# A nanobody against a winged helix-turn-helix protein, side chain by side chain

The most distinctive residue of this site is a helical tryptophan, whose broad indole ring sits in a stretch otherwise rich in small residues and histidines. It belongs to a winged helix-turn-helix domain-containing protein from an Omnitrophica bacterium, and the sequence here may be just one domain of that protein.

Target: MITITEIGITAGEIWHYLDDHGSATLEQLAKKTGKSRELLLMSLGWLAREGHIMLDSAEAGYKAALSGR

Starting nanobody (VHH): QVQLVESGGGLVQAGGSLRLSCAVSGRTSSLAVMGWFRQAPGKEREFVAGIDTSGGSTYVADSAKGRFTISRDNAKNSVYLQMDSLKPEDTALYYCAASDGFVAFFIGKPDFGPYWGQGTQVTVSS

A model of the two together, with the target as the first chain:
């Protein structure tokens, strides 16, 4: 079961990956983190809602990048 | 604002234990999460453990699971990290952190996130 805490931990991991790599697709994040698609999407959503990332449509689903540095 | 004071760091042999303490004071009523990050030389600061201020739910990074235990004194806004079975790779500067923003806590950036302590050094020798 996905918990709010797992969402928080995963959100931090996503943010730091983007800081290191500029952008990432959902597939790249899944490969790097080993986390389920569902957990990644929840964490991406929270990151976007708080204004930390921008999400864009890509052929493989979602692509994320930091929104302002 | 919020002030954080860490203690309990030091030099310890591999397999040993340390207990870190963090006293949290100031305007603490809005804090949602408190916990610990660490930063080894040449690496990014990373999440170690966290605890909710309301429900007491605890969270531990995979690298520390089963070895580290976070706890909180509800009356004192103090947070503790019991570190057991220490390994040389646990060597780092350990920071106490507290935040009123949930995702911002886990990001660990000053502009969005936690108040930080000064850090306490933990060195684990083989």
């Amino acid at each position: 079961m996905i918990t709010i805490t797992e969402i928080g931990i995963t959100a931090g991991e996503i943010w730091h990956y983007l800081d290191d790599h500029g952008s990432a697709t959902l597939e790249q994040l899944a490969k790097k983190t080993g986390k389920s698609r569902e957990l990644l999407l929840m964490s991406l959503g929270w990151l976007a809602r708080e204004g930390h990332i921008m999400l864009d449509s890509a052929e493989a689903g979602y692509k994320a990048a930091l929104s302002g540095r | 604002q919020v002030q954080l004071v860490e203690s309990g760091g030091g030099l310890v042999q591999a397999g040993g234990s340390l207990r870190l303490s963090c006293a949290v004071s100031g305007r603490t009523s809005s804090l949602a999460v408190m916990g610990w990050f660490r930063q080894a030389p040449g690496k990014e600061r990373e999440f170690v453990a966290g605890i909710d201020t309301s429900g007491g739910s605890t969270y531990v990074a995979d690298s520390a699971k089963g070895r580290f235990t976070i706890s909180r004194d509800n009356a004192k806004n103090s947070v503790y990290l019991q570190m057991d079975s220490l390994k040389p790779e646990d060597t780092a500067l350990y920071y106490c952190a507290a935040s009123d923003g949930f995702v911002a806590f886990f990001i660990g950036k000053p502009d969005f996130g936690p108040y930080w302590g000064q850090g306490t050094q933990v060195t684990v020798s083989s």

Residues are numbered sequentially along each chain, without an antibody numbering scheme. All structures and all gains or losses in binding are computed, and none has been checked by experiment.

The tryptophan is the target's Trp15, on a helical stretch that also presents Ile4, Thr5, Gly8, Ile9, Ala11, Gly12, His16 and Asp19. Another helix supplies Trp46, Leu47 and Glu50, followed by His52 in a loop. The starting nanobody covers this surface mostly with CDR3, while its framework Phe47 touches the target's Ile9 and its CDR2 Tyr59 touches the target's Thr5. Each round alters the parent, meaning the best design so far, and is judged against it.

## Beside the target's His52 and Glu50

Round 1 makes F112Y in CDR3, and predicted affinity rises sharply. The binder's Phe112 rests against the target's His52 alone. Tyrosine keeps that contact, hydrogen bonds to the histidine and also reaches the target's Trp15. A ring with a polar tip seems well suited to a neighbor that is both aromatic and able to hydrogen bond. Tyr112 is carried forward.

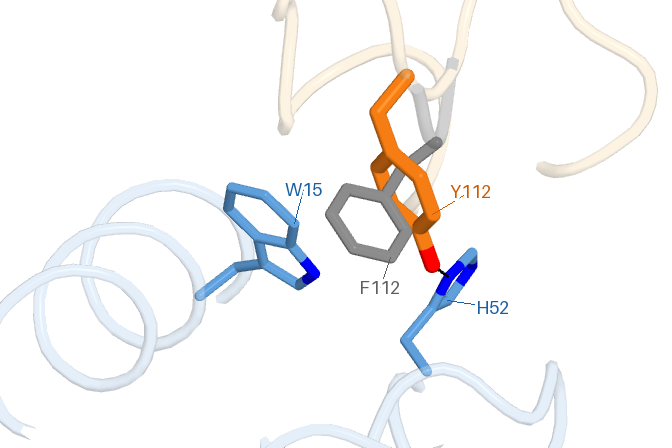
F112Y beside the target's Trp15 and His52, with the old binder laid onto the new pose; in the close-ups the old side chain is gray, the new one orange and the target's residues blue. Dashes in these pictures mark polar contacts in a single prediction; some don't hold up in repeat predictions, and the text doesn't count them.

Round 2 pairs L31I in CDR1 with G101K in CDR3, and computed binding goes up. Neither leucine nor isoleucine at binder position 31 makes lasting contact with the target. Gly101 only grazes the target's Glu50, whereas Lys101 lies against it and hydrogen bonds to its backbone. The lysine is the more obvious explanation, but the substitutions arrive together, so neither can take the credit. Both join the parent.

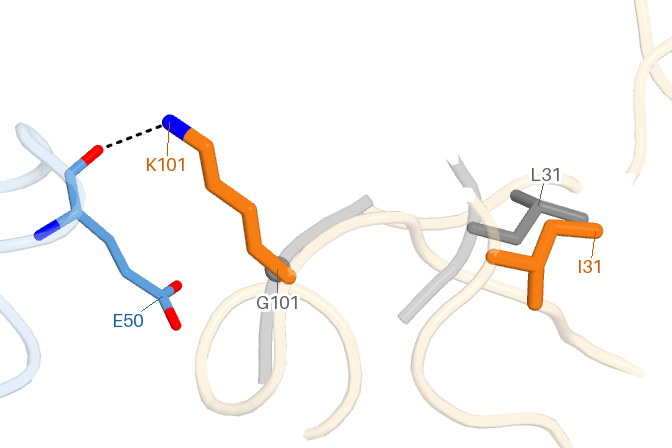
G101K and L31I, with the target's Glu50 drawn.

## Around the target's Trp46 and Ile4

With V103G in CDR3, round 3 scores far below the parent. The binder's Val103 nestles among the target's Ala11, Trp46, Leu47 and Glu50, and its backbone hydrogen bonds to Glu50. With glycine, the complex can no longer be modelled with confidence. Removing the side chain probably leaves a hydrophobic hollow empty and loosens the loop as well.

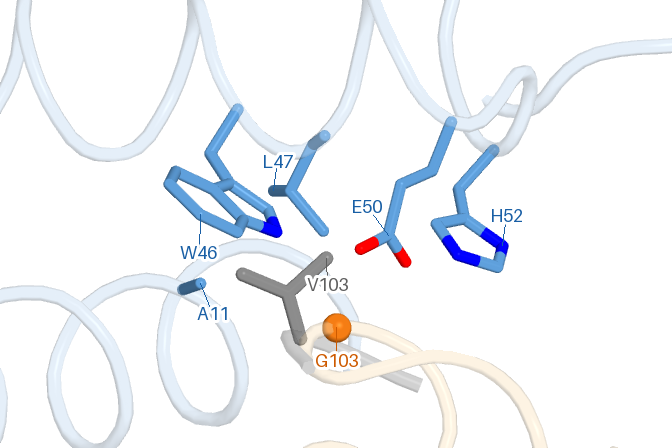
V103G among the target's Ala11, Trp46, Leu47, Glu50 and His52.

Round 4 tries F102I next door, which is expected to hurt binding. The ring of the binder's Phe102 spans the target's Ile4, Gly8 and Trp46. Isoleucine keeps the Trp46 contact and the backbone hydrogen bond to Glu50 but loses Ile4 and Gly8, although the binder's Val103 picks up the target's His52. A shorter, branched side chain apparently cannot bridge the two helices as a flat ring does.

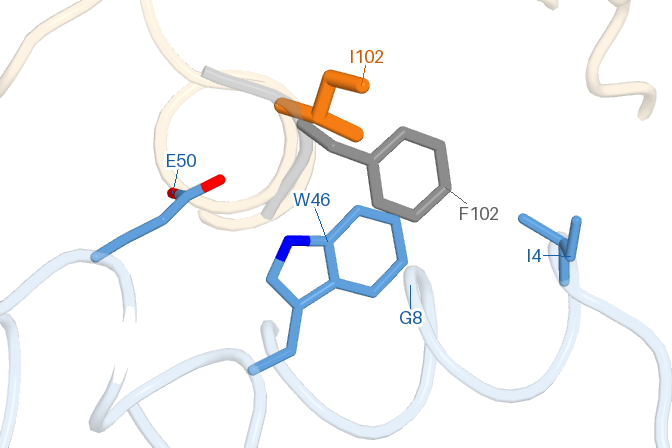
F102I with the target's Ile4, Gly8, Trp46 and Glu50.

In round 5 the substitution is Y59F in CDR2, and predicted binding is reduced. Both rings lie against the target's Ile4 and Thr5, and no hydrogen bond to the target is lost with the hydroxyl. The contacts do not explain this result.

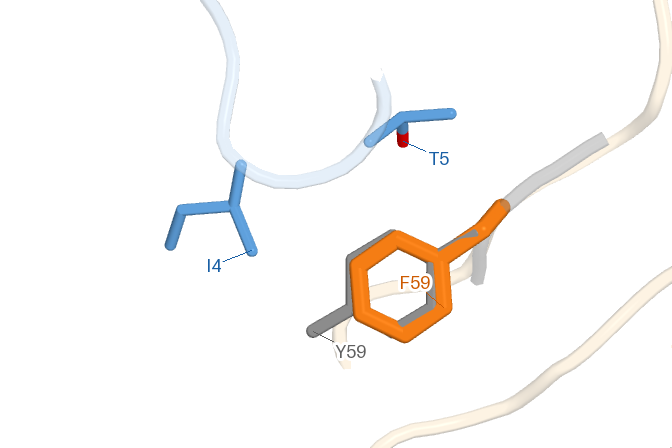
Y59F next to the target's Ile4 and Thr5.

Round 6 adds a hydroxyl with F102Y, and predicted affinity falls steeply. The binder's Tyr102 still meets the target's Ile4 and Trp46, keeps its backbone bond to Glu50 and gains a hydrogen bond to the backbone of Ile4. However, it loses Gly8, as isoleucine does. Accommodating the hydroxyl may pull the ring off the flat patch that this glycine offers. The parent keeps Phe102.

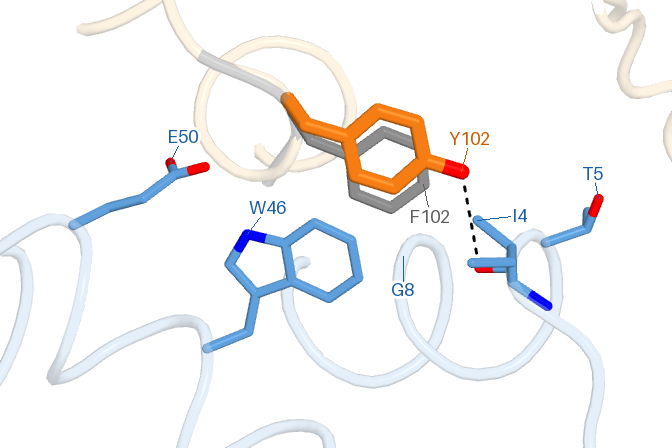
F102Y with the target's Ile4, Thr5, Gly8, Trp46 and Glu50.

## From the target's Trp15 and His16 across to Glu50

Round 7 swaps isomers with I107L in CDR3, and computed binding drops a long way. The binder's Ile107 sits against the target's Trp15 and His52, with its backbone hydrogen bonded to His16. Leucine keeps all of this, so the contacts alone give no reason. Isoleucine's branching close to the backbone may matter for the fit or for the shape of the loop.

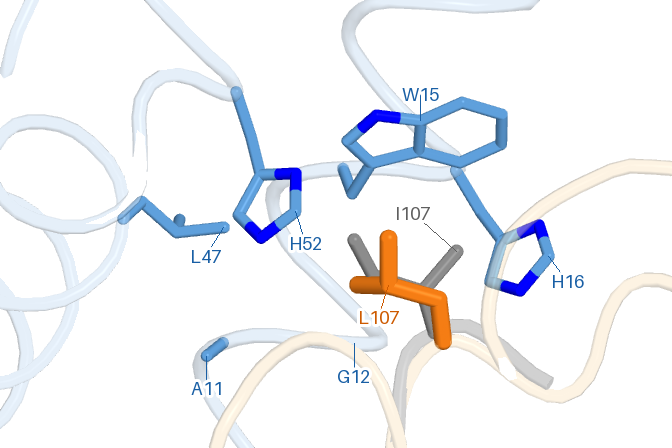
I107L amid the target's Ala11, Gly12, Trp15, His16, Leu47 and His52.

A104D, the CDR3 substitution in round 8, is expected to hurt binding badly. The binder's Ala104 hydrogen bonds through its backbone to the target's Glu50, while the aspartate variant has no reliable modelled placement. Putting a carboxylate so near a glutamate plausibly causes repulsion, and the extra bulk may add to the problem.

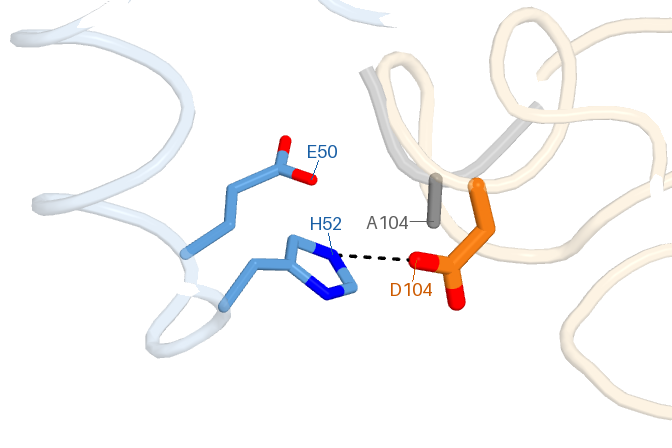
A104D near the target's Glu50 and His52.

Round 9 tests I107F and scores well below the parent. Isoleucine's contacts with the target's Trp15, His52 and His16 give way to an uncertain binding mode. An aromatic ring might look like a natural partner for tryptophan and histidine, but together with the leucine result, this suggests that the spot selects for a particular shape.

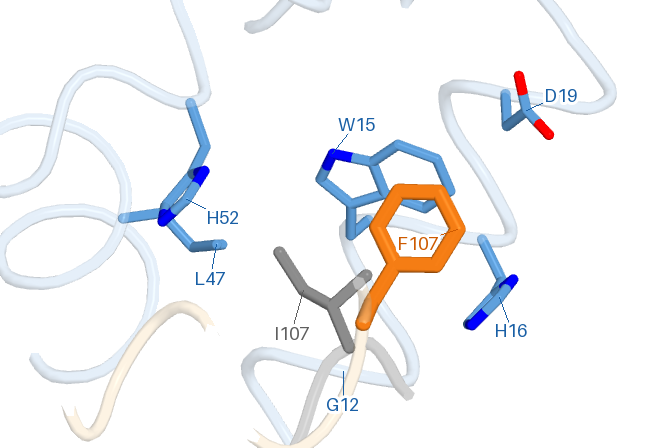
I107F, with the variant laid onto the earlier design's pose, beside the target's Gly12, Trp15, His16, Asp19, Leu47 and His52.

Round 10 combines I107Q and K109M in CDR3, and predicted binding is greatly reduced. In the parent, the binder's Lys109 joins Ile107 on the target's Trp15 and forms a salt bridge with its Asp19. The variant yields no dependable complex. It makes a hydrophobic position polar and removes a charge at once, so the blame cannot be divided, though position 107 has already proved sensitive.

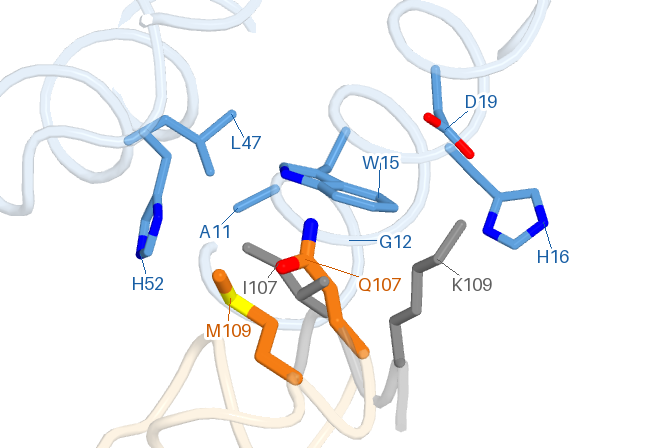
I107Q and K109M with the target's Ala11, Gly12, Trp15, His16, Asp19, Leu47 and His52.

For K101N in round 11, predicted affinity falls heavily. Asparagine hydrogen bonds to the target's Glu50 but gives up lysine's packing there and its bond to that residue's backbone. Other contacts rearrange too: the binder's Phe47 leaves the target's Ile9, Tyr59 trades Ile4 for Ile9, Phe102 trades Gly8 for Thr5, and Phe106 gains Thr5. A long, positive side chain seems to suit the glutamate better than a short, neutral one. The parent is still the round 2 design.

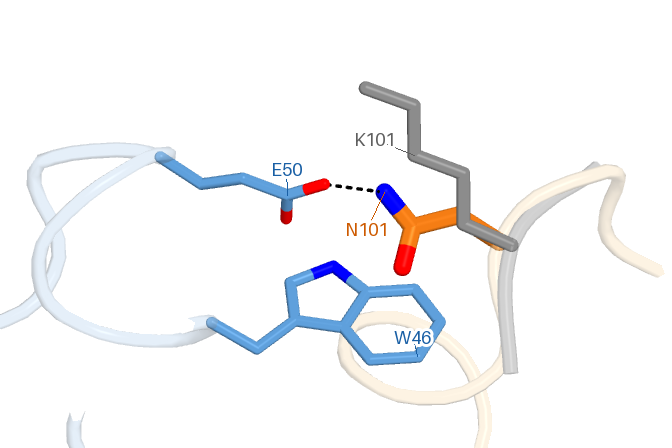
K101N by the target's Trp46 and Glu50, with the old binder laid onto the new pose.

## Along the helix from the target's Thr5 to Trp15, and over to Glu50

Round 12 brings F106S and Y112L into CDR3, and computed binding goes down by a wide margin. The binder's Phe106 covers the target's Gly8 and Ile9. Serine keeps Ile9 and hydrogen bonds to the backbones of Gly8 and Gly12, while Leu112 holds none of tyrosine's contacts with Trp15 and His52. The whole nanobody shifts: its Lys101 leaves the target's Glu50, its Tyr59 moves from Ile4 to Glu6 and Lys35, and its Ser57 meets Thr3. Either lost ring could be responsible.

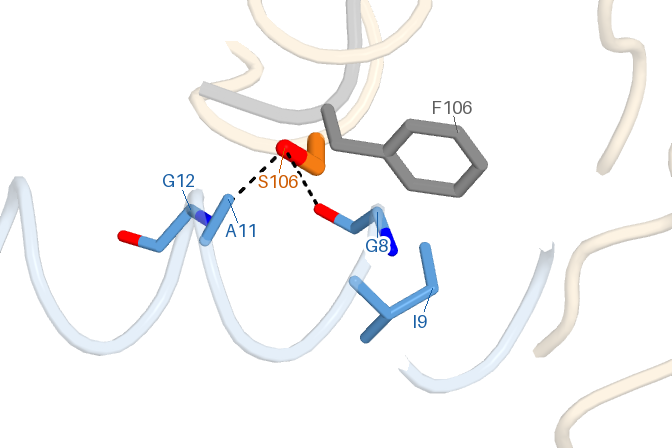
F106S over the target's Gly8, Ile9, Ala11 and Gly12.

Round 13 makes Y59G in CDR2, and predicted binding is improved. Where tyrosine leans on the target's Ile4 and Thr5, glycine only brushes Thr5 and Ile9. Its neighbors take over: the binder's Asp52 meets the target's Ile4, and both Ser57 and the backbone of Thr58 hydrogen bond to Thr5. The binder's Lys101 does lose its bond to the backbone of the target's Glu50. Removing the ring probably lets CDR2 settle closer to the helix, and Gly59 enters the parent.

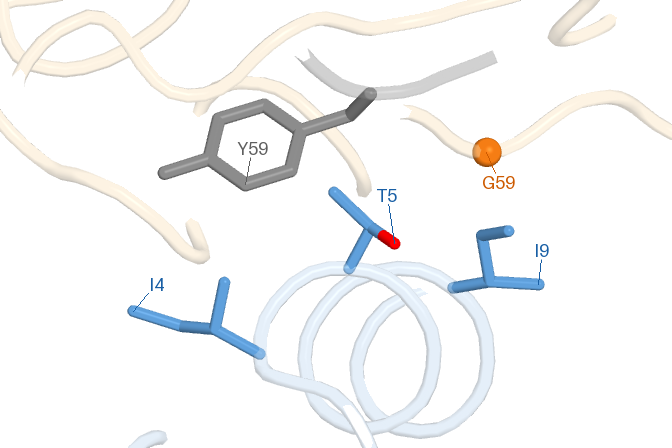
Y59G beside the target's Ile4, Thr5 and Ile9.

G59H and I107K come together in round 14, which scores far below the new parent. No trustworthy complex emerges, so Gly59's light touch on the target's Thr5 and Ile9 and Ile107's hold near Trp15 have nothing to be compared with. Restoring a ring in CDR2 and placing a charge at a hydrophobic position are both plausible causes.

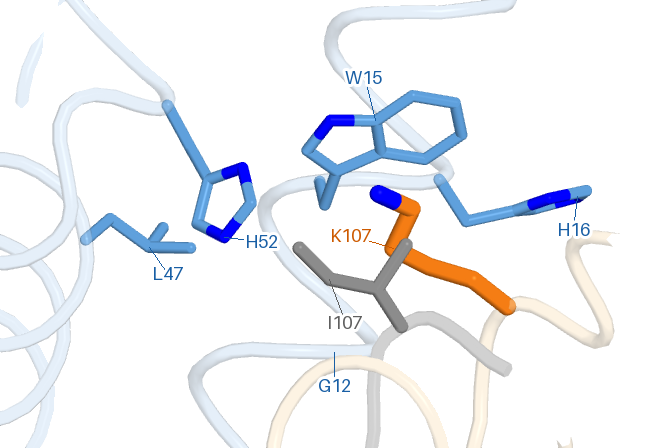
I107K with the target's Gly12, Trp15, His16, Leu47 and His52.

Round 15 tries F106T, and predicted affinity falls markedly. Threonine still touches the target's Gly8 and Ile9 and adds a hydrogen bond to the Gly8 backbone. Meanwhile, the backbone bond to the target's Thr5 passes from the binder's Thr58 to Ser57, Phe102 slides from Ile4 to Thr5, and Val103 gains His52. Because glycine leaves the helix surface open, a broad ring probably covers it in a way that a small polar group cannot.

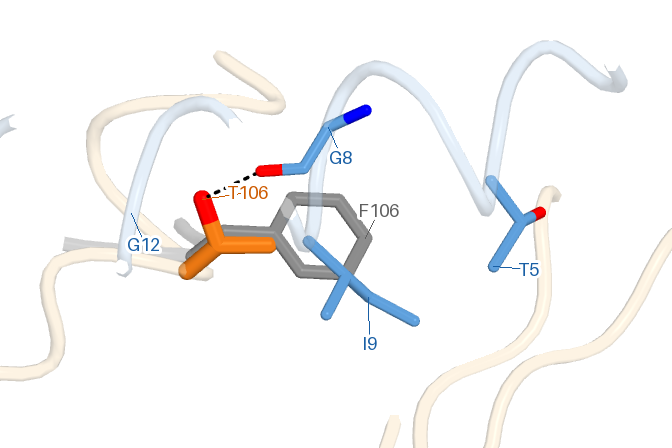
F106T with the target's Thr5, Gly8, Ile9 and Gly12.

After K109T in round 16, predicted binding is essentially unchanged. Lysine and threonine both rest on the target's Trp15, and this parent shows no salt bridge to Asp19 that could be lost. The charge appears dispensable here, but with nothing gained, Lys109 stays.

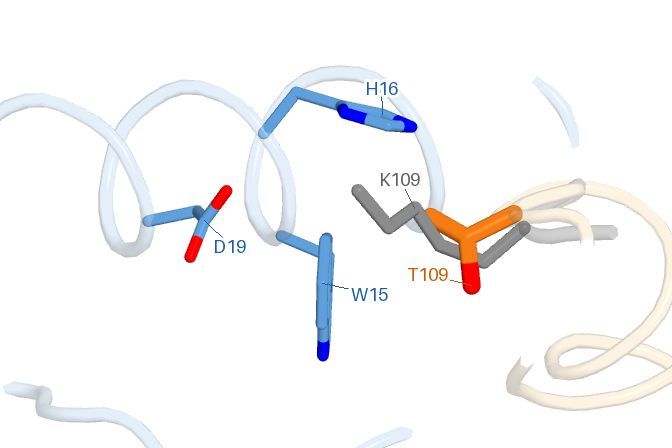
K109T near the target's Trp15, His16 and Asp19.

Round 17 applies K101N to the parent carrying Gly59, and computed binding goes down. Again a hydrogen bond replaces packing against the target's Glu50. The binder's Phe102 and Val103 lose their backbone bonds to that glutamate, Val103 leaves the target's Ala11, and Phe102 gains Thr5. The predicted penalty is smaller than in round 11, but both results suggest that lysine helps seat this part of CDR3.

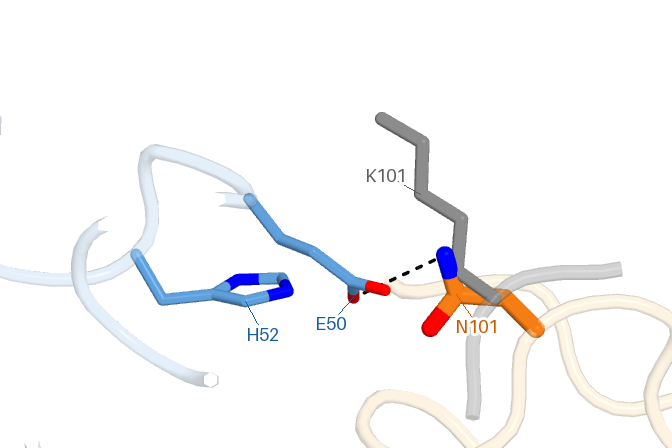
K101N beside the target's Glu50 and His52.

In round 18, G59T is expected to hurt binding. Threonine makes fuller contact than glycine with the target's Thr5 and Ile9, and the binder's Phe102 also gains Thr5. With no contacts lost, the cause is unclear, though CDR2 may benefit from glycine's small size or backbone freedom. Gly59 is retained.

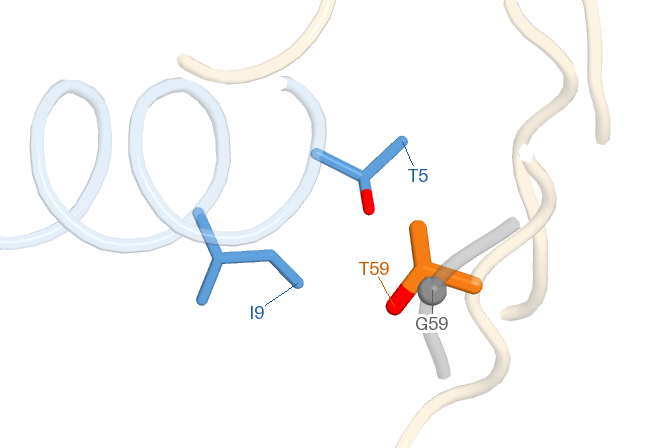
G59T against the target's Thr5 and Ile9.

## The whole interface

The best design is the one from round 13, carrying L31I, Y59G, G101K and F112Y. Its predicted binding is far better than that of the starting nanobody, and its interface is modelled with confidence.

Final nanobody: QVQLVESGGGLVQAGGSLRLSCAVSGRTSSIAVMGWFRQAPGKEREFVAGIDTSGGSTGVADSAKGRFTISRDNAKNSVYLQMDSLKPEDTALYYCAASDKFVAFFIGKPDYGPYWGQGTQVTVSS

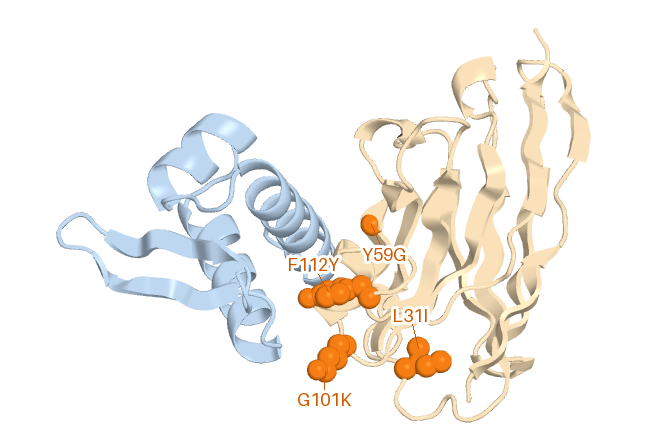
The whole final complex, with the target pale blue, the binder pale orange and the side chains that differ from the start as orange spheres.

The predictions favor a closely fitted hydrophobic CDR3. The binder's Phe102 bridges the target's Ile4, Gly8 and Trp46, Val103 fills the space by Ala11 and Leu47, Phe106 covers Gly8 and Ile9, and Ile107 fits against Trp15 and His52. Tyrosine is preferred at binder position 112, where it both packs and hydrogen bonds. Near the target's Glu50, the models favor lysine at binder position 101 and alanine over aspartate at 104, with the backbone of residues 102 to 104 free to bond to the glutamate. In CDR2 they favor glycine at 59, with Ser57 and Thr58 bonding to the target's Thr5. Binder position 109 accepts lysine or threonine.

The predictions argue against removing the side chain at binder position 103, placing an acid beside the target's Glu50, and reshaping Phe102 or Ile107, even conservatively. They also argue against trading a well-seated hydrophobic contact for a new hydrogen bond, which lowers computed binding at both 102 and 106.